Engineer: The target is an SgcJ/EcaC family oxidoreductase from a Betaproteobacteria bacterium, with this sequence: MSAFREALGRHLLAIEERDLDALAATVAPDGVLLVMADGRLVRSTEEFLRTHREWFAMKNWRLEVKPVHVYESAALGVALLHLEYREHPPDRPPTRQLSLLTLVFQNRNGKWLMFQDQNTPIQK

The starting design is an 81-residue minibinder: MLRLRLDYQVEDGEEFAIATYEDGRRVRIAAFARQSGDGERRILGIFMSDPETDDLQIWFIELSDEEAANLSNLEVELPEN

Computed backbone of the complex, before any changes:
Amino acid sequence: MSAFREALGRHLLAIEERDLDALAATVAPDGVLLVMADGRLVRSTEEFLRTHREWFAMKNWRLEVKPVHVYESAALGVALLHLEYREHPPDRPPTRQLSLLTLVFQNRNGKWLMFQDQNTPIQK
Amino acid sequence: MLRLRLDYQVEDGEEFAIATYEDGRRVRIAAFARQSGDGERRILGIFMSDPETDDLQIWFIELSDEEAANLSNLEVELPEN
Repeated sequence: MSAFREALGRHLLAIEERDLDALAATVAPDGVLLVMADGRLVRSTEEFLRTHREWFAMKNWRLEVKPVHVYESAALGVALLHLEYREHPPDRPPTRQLSLLTLVFQNRNGKWLMFQDQNTPIQK
Repeated sequence: MLRLRLDYQVEDGEEFAIATYEDGRRVRIAAFARQSGDGERRILGIFMSDPETDDLQIWFIELSDEEAANLSNLEVELPEN
């Protein structure tokens, strides 16, 4: 398993465990771009981590991840992932959303860091 | 369904597992475990590349307290796709 694929794996595990410190270790400290499903942009690592802190504090969701495609060069790693997101808040019916997640990692002297997170909603 | 026996190991700070297939074949695979602590879930992450297609497969396995205390001889069934 390449160093990029290990970094991708640790990034996804951090989300599964709701472990913000583990997530932050896999993210570029000097800037991240998050493209949200509705087109809003998050343009800093600080804001990216703040939104994930809020999300990880919620306990009524689960995320299932299936890789669709992985590209790797010496400088960049790209993962396209199929996501199934389920929520069951106690005061509302359960919801299910499908999307594609693109994560882009950059190789910084052997350390692979995520610097772009892009969400594409799947119709229906 | 992929049926494996997993033995999680750490050598020189590198985490991995030895997977034993039903036919006795043994393969080293990428595996990551959260250390025991104050977390609510104990999870083993398993990451395998298909050697023919280079497709990545990812599984997260929730461990019982007994399994988390001894990460060897774990019998798992992994859905394939």

How does it sit on the target?

Analyst: It has no reliable placement. Every structure and outcome we discuss is computed, and none comes from a binding measurement.

Engineer: What does Ile43→Ala do, on the binder's fourth strand?

Analyst: Ile43 has no contacts that can be trusted. Predicted affinity decreases with alanine, and the starting design remains our reference, the best so far. Neither version settles on the target, so there is no structural explanation to offer.

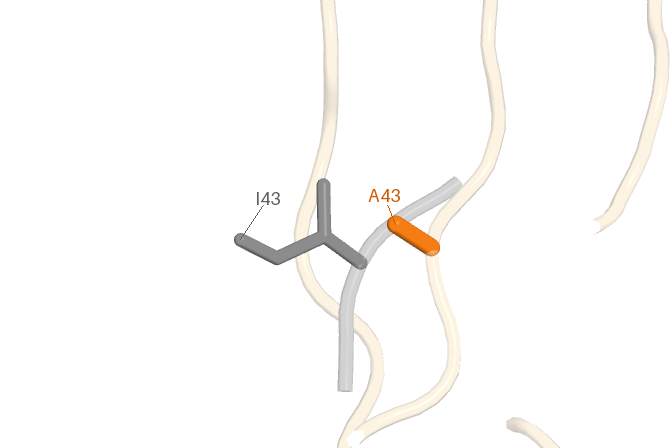
Ile43→Ala, with the old side chain gray and the new one orange; target residues, blue in these close-ups, are too distant to appear here. These views use one predicted model apiece and draw its polar contacts as dashes; the text follows the consensus of the predictions, so the two can differ.

Engineer: And Gln35→Arg, on the third strand?

Analyst: Gln35 likewise has no dependable partner. The modelled interaction gets stronger, and this candidate becomes the reference. The binder now takes a defined position, but Arg35 makes no consistent contact with the target, so its contacts don't explain the gain.

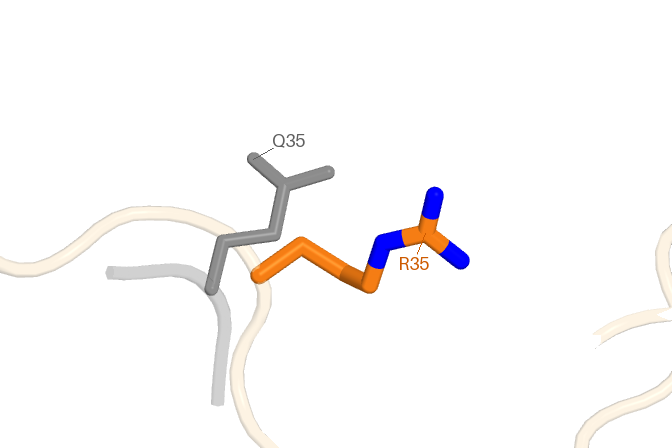
Gln35→Arg, with no target residue near enough to draw.

Engineer: What about Gly37→Ala, in the loop after that strand?

Analyst: Gly37 has no lasting contact with the target. The mutation is predicted to be helpful and is carried forward. Ala37 forms a backbone-to-backbone hydrogen bond with target Glu17 and rests against target Arg18.

Other contacts shift too. Binder Phe32 leaves target Met1 and Glu6 for Leu13, and binder Glu15 loses its salt bridge to target Arg10. Binder Arg34 meets Leu13 and approaches the similarly charged Arg10. Alanine restricts the backbone more than glycine, which may steady the loop in this arrangement.

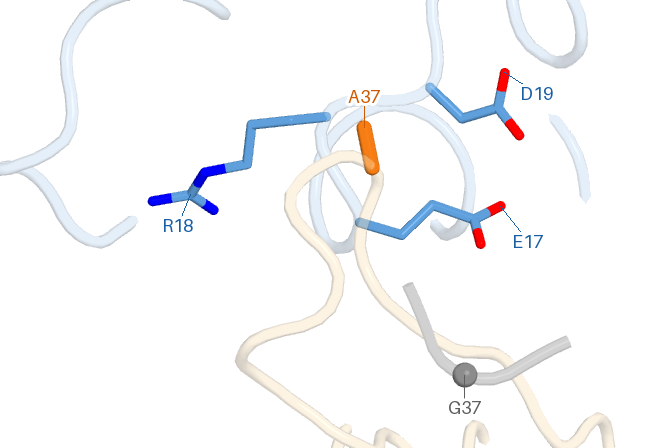
Gly37→Ala, with target Glu17, Arg18 and Asp19.

Engineer: How does Met48→Arg fare, on the fourth strand?

Analyst: Met48 has no regular partner on the target. Predicted affinity increases, giving a new reference. Arg48 only grazes target Met1, while binder Leu56 gains contact with target Arg5. The benefit may be indirect, through a small change in how the binder sits.

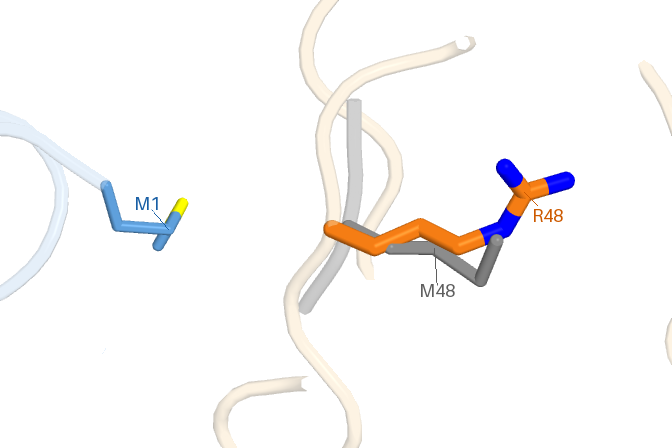
Met48→Arg, with target Met1.

Engineer: What happens with Leu56→Gln, on the fifth strand?

Analyst: Leu56 lies against target Arg5, Pro67 and Val70. The modelled interaction gets much weaker, so leucine stays. With glutamine, the binder has no dependable placement. Proline, valine and the carbon stretch of arginine offer a largely nonpolar surface, which probably suits a polar amide poorly.

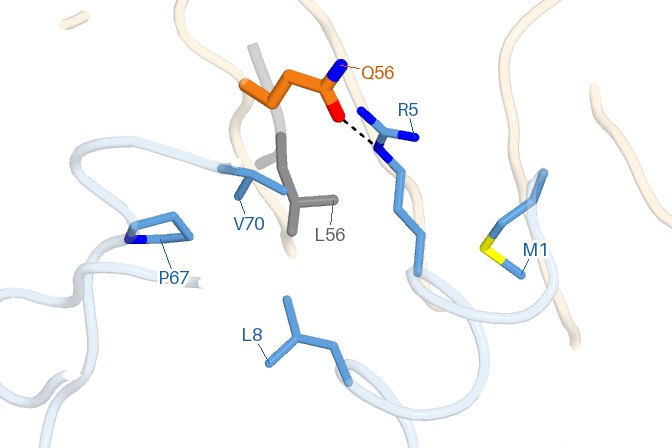
Leu56→Gln, with target Met1, Arg5, Leu8, Pro67 and Val70.

Engineer: Back at position 43, what does Ile43→Arg give?

Analyst: In the current reference, Ile43 sits against target Glu16 and Glu17. Predicted affinity decreases sharply, and the mutation is dropped. The binder loses its defined position. A positive charge looks attractive beside glutamates, but isoleucine may be fitting against their carbon atoms in a space that arginine cannot use.

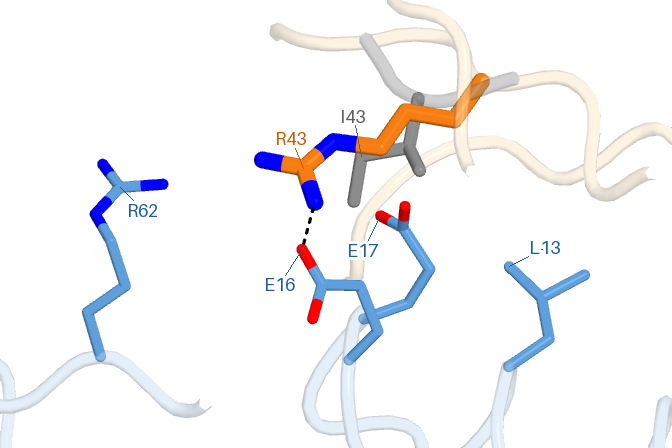
Ile43→Arg, with target Leu13, Glu16, Glu17 and Arg62.

Engineer: And Arg34→Tyr, on the third strand?

Analyst: Arg34 touches target Leu13 and Glu17 and forms a salt bridge with the latter, though it lies near the positive target Arg10. Tyrosine is predicted to be very harmful, so the reference stands. No reliable complex emerges. Losing the salt bridge probably costs more than relieving the repulsion gains.

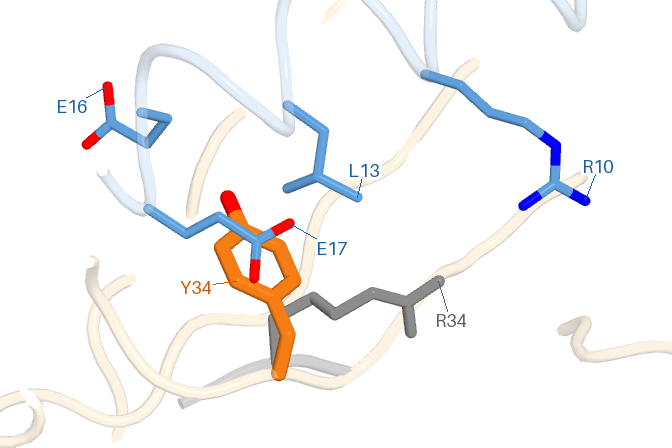
Arg34→Tyr, with target Arg10, Leu13, Glu16 and Glu17.

Engineer: What about Ser49→Asn, on the fourth strand?

Analyst: Ser49 hydrogen-bonds to target Arg5. The modelled interaction gets stronger, and Asn49 joins the reference. It keeps a hydrogen bond to Arg5 and also nestles against that residue and target Met1, while binder Phe47 gives up its contact with Met1. The larger amide seems to add surface contact while preserving the polar link.

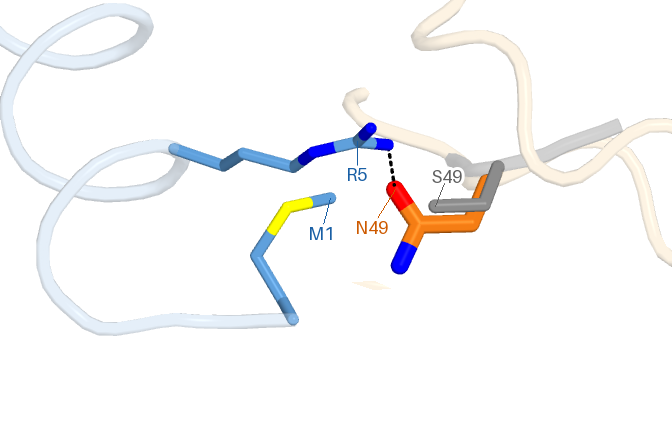
Ser49→Asn, with target Met1 and Arg5.

Engineer: How does Arg41→His do, in the loop before the fourth strand?

Analyst: Arg41 forms a salt bridge with target Glu16 and hydrogen-bonds to its backbone. It also leans on target Arg62, close to the positive charges of that residue and target Arg18. Predicted affinity decreases greatly, so arginine is retained. His41 finds no stable contact, and the bridge from binder Arg34 to target Glu17 disappears too. Histidine, shorter and mostly neutral, probably cannot anchor the loop in the same way.

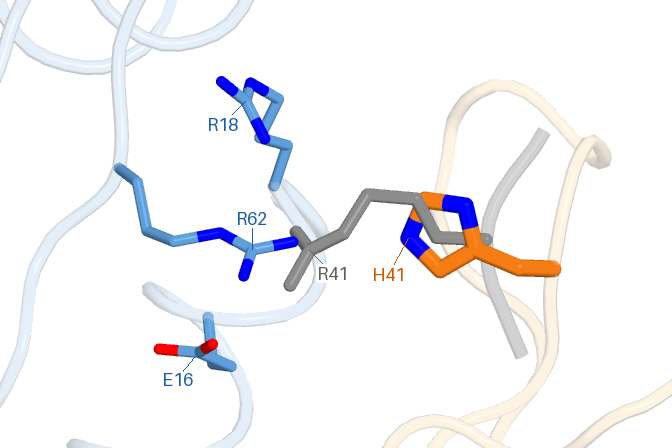
Arg41→His, with target Glu16, Arg18 and Arg62.

Engineer: And Asp38→Asn, in the same loop?

Analyst: Asp38 just brushes target Lys59. The modelled interaction gets far weaker, and the candidate is set aside. Asn38 has no consistent partner. Binder Phe32 and Arg34 leave target Leu13, Phe32 returns to target Glu6, and binder Ala30 meets target Met1. The bridge between binder Glu15 and target Arg10 also returns, partly restoring the arrangement seen before Ala37. The negative charge may help position the loop, though so faint a contact hardly explains the size of the loss.

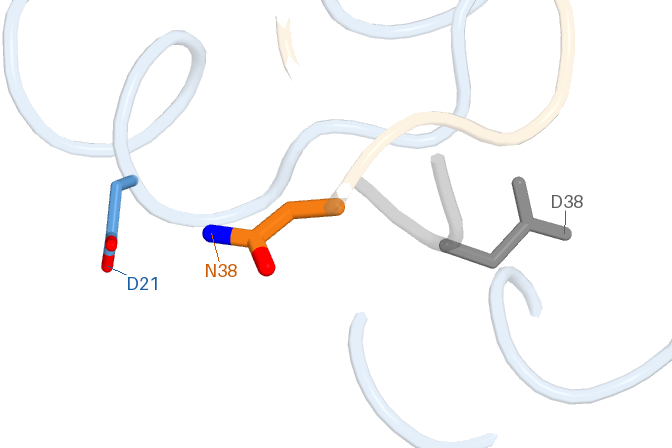
Asp38→Asn, with target Asp21.

Engineer: What does Ile58→Leu do, on the fifth strand?

Analyst: Ile58 rests on target Pro67. The swap is predicted to be very harmful and is not kept. The binder can no longer be placed reliably. Both side chains are nonpolar and equal in size, so shape is the likely issue: isoleucine branches next to the backbone, which favors a strand and may fit this surface better.

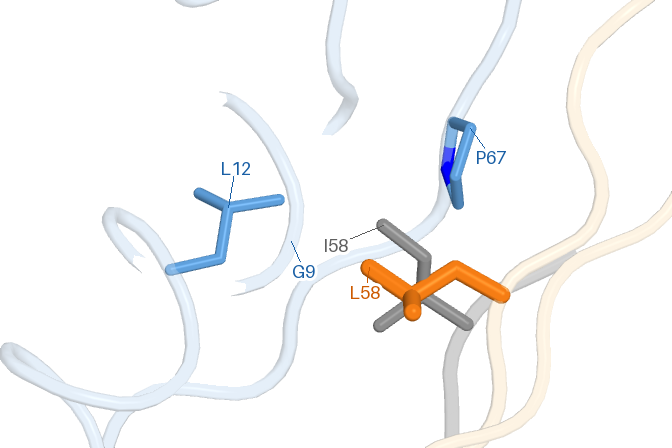
Ile58→Leu, with target Gly9, Leu12 and Pro67.

Engineer: What about the loop mutation Ser36→Arg?

Analyst: Ser36 lies against target Glu17. Predicted affinity decreases steeply, so serine stays. Arg36 does form a salt bridge with target Asp19, but the rest of the interface shifts as it does with Asn38, taking binder Phe32 and Arg34 off target Leu13. The new charge pair apparently cannot pay for that rearrangement.

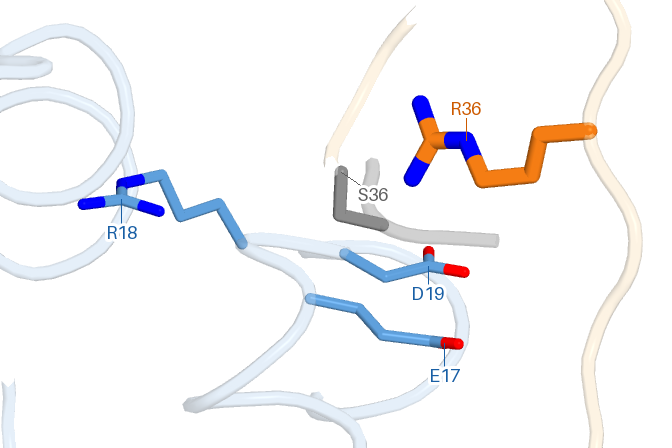
Ser36→Arg, with target Glu17, Arg18 and Asp19.

Engineer: And Ile58→Val?

Analyst: This again replaces the isoleucine on target Pro67. The modelled interaction gets weaker, though less so than with leucine, and the reference is unchanged. Val58 still touches Pro67, but binder Asn49 loses target Met1. Valine shares isoleucine's branching, which may preserve the placement, while its smaller size may loosen the fit.

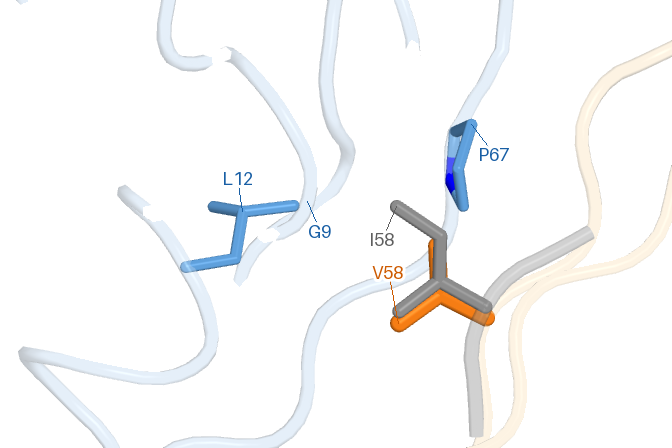
Ile58→Val, with target Gly9, Leu12 and Pro67.

Engineer: How does Arg34→Trp fare?

Analyst: Arg34 lies across target Leu13 and pairs with target Glu17. Predicted affinity decreases by a wide margin, and the mutation is discarded. The candidate has no trustworthy placement. Tryptophan could in principle cover a leucine, but it cannot form the salt bridge, and its rigid ring may be hard to accommodate.

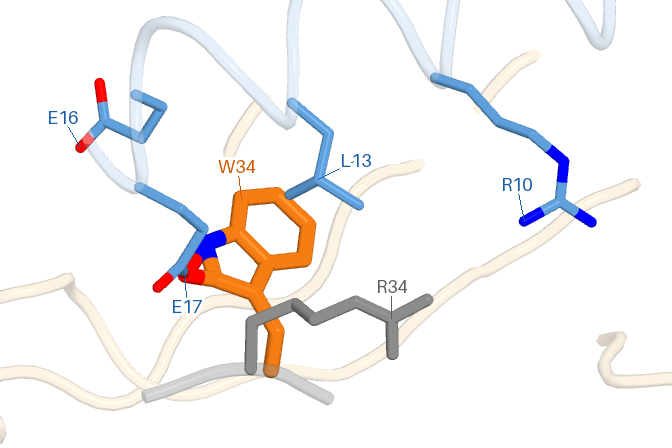
Arg34→Trp, with target Arg10, Leu13, Glu16 and Glu17.

Engineer: What if the side chain goes altogether, with Arg34→Gly?

Analyst: That removes the group touching target Leu13 and Glu17, along with its charge near target Arg10. It is predicted to be very harmful, and Arg34 stays. Again no settled complex forms. Since glycine fares as poorly as the aromatics, excess bulk cannot be the whole story. Arginine's reach and charge probably both matter.

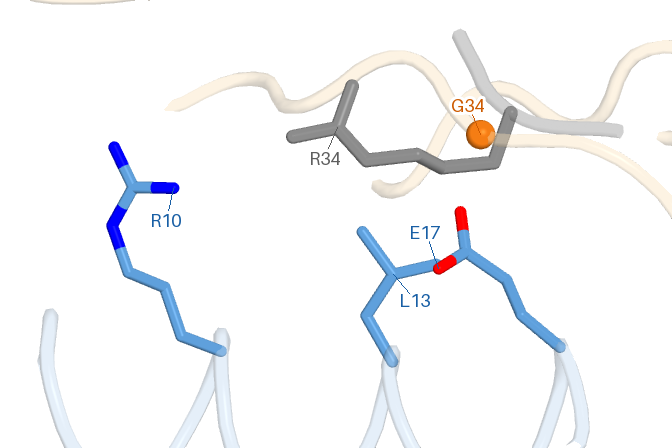
Arg34→Gly, with target Arg10, Leu13 and Glu17.

Engineer: And Arg41→Leu?

Analyst: Arg41 holds both the side chain and backbone of target Glu16, beside target Arg18 and Arg62. The modelled interaction gets much weaker, so the reference holds. With leucine the binder's position becomes uncertain. As with histidine, the likely cost is losing the polar links to Glu16, despite any relief from the neighboring positive charges.

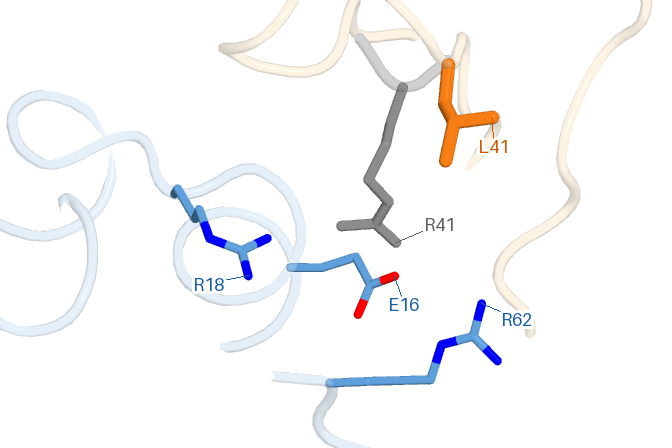
Arg41→Leu, with target Glu16, Arg18 and Arg62.

Engineer: What does Asn81→Asp do, at the binder's C-terminus?

Analyst: Asn81 makes a backbone hydrogen bond to target Lys66. The mutation is predicted to be harmless but offers no clear gain, so it is not adopted. Asp81 only skims Lys66. A chain end is often mobile and exposed, which may explain why an opposite charge adds so little.

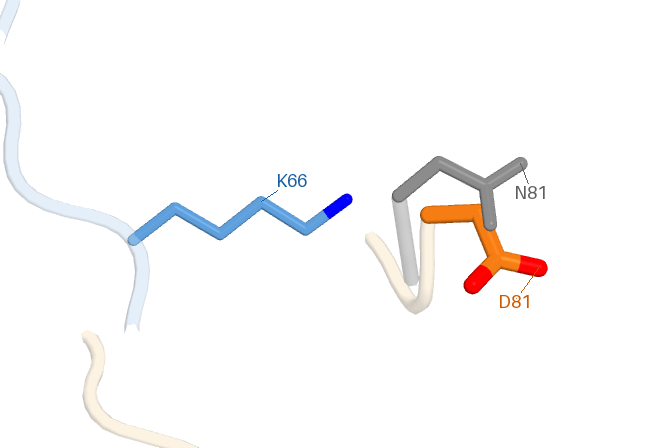
Asn81→Asp, with target Lys66.

Engineer: What about Ile43→Val?

Analyst: Ile43 touches both target Glu16 and Glu17. Predicted affinity decreases greatly, and isoleucine is kept. Val43 reaches only Glu17. Binder Arg34 loses its bridge to that glutamate, binder Ala37 comes off target Arg18, and binder Ala30 meets target Met1. Isoleucine's extra carbon seems to support the neighboring contacts as well as its own.

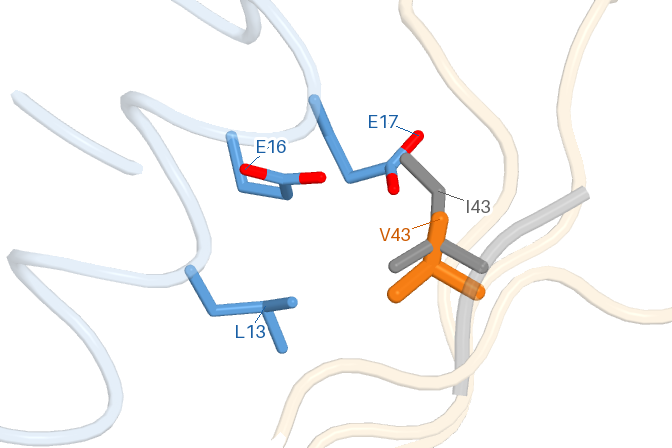
Ile43→Val, with target Leu13, Glu16 and Glu17.

Engineer: Which design comes out best overall?

Analyst: The one carrying Gln35→Arg/Gly37→Ala/Met48→Arg/Ser49→Asn. Its modelled interaction is far stronger than the starting design's, and its interface is predicted with confidence. Its sequence is: MLRLRLDYQVEDGEEFAIATYEDGRRVRIAAFARRSADGERRILGIFRNDPETDDLQIWFIELSDEEAANLSNLEVELPEN

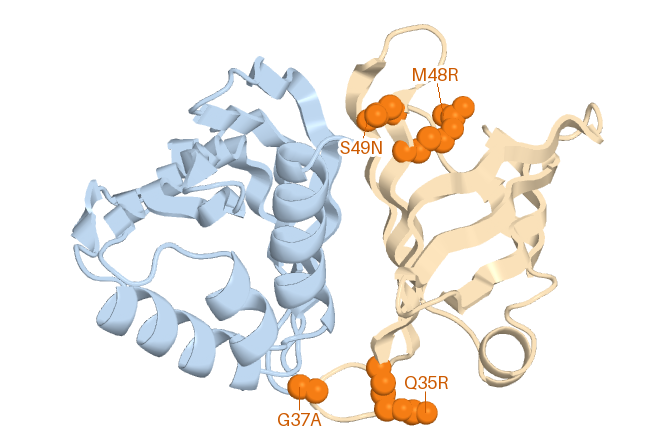
The whole final complex, with the target pale blue, the binder pale orange and the side chains that differ from the start as orange spheres.

Engineer: So what does this target want from a binder?

Analyst: The predictions favor strands laid against the target's helix from Arg5 to Glu17, with well-fitted nonpolar side chains. Binder Leu56 covers target Met1, Arg5, Pro67 and Val70, and Ile58 also meets Pro67. Binder Phe32, Phe47 and Phe60 line the helix around target Gly9, Leu12 and Leu13, although no candidate tests them.

At the helix's acidic end, they favor long, positive side chains: binder Arg34 for target Glu17 and Arg41 for target Glu16, with Ile43 against both glutamates. The binder's nearby loop does best with Ser36, Ala37 and Asp38. At the other end, the amide of binder Asn49 suits target Arg5. Binder Arg35 and Arg48 are favored too, for reasons their contacts leave unclear.

The predictions argue against a polar amide at binder position 56, replacing the arginines at 34 and 41, neutralizing Asp38, or adding arginine at 36 or 43 merely because acidic residues are nearby. They also favor keeping isoleucine at 43 and 58, where even a similar nonpolar side chain lowers predicted affinity.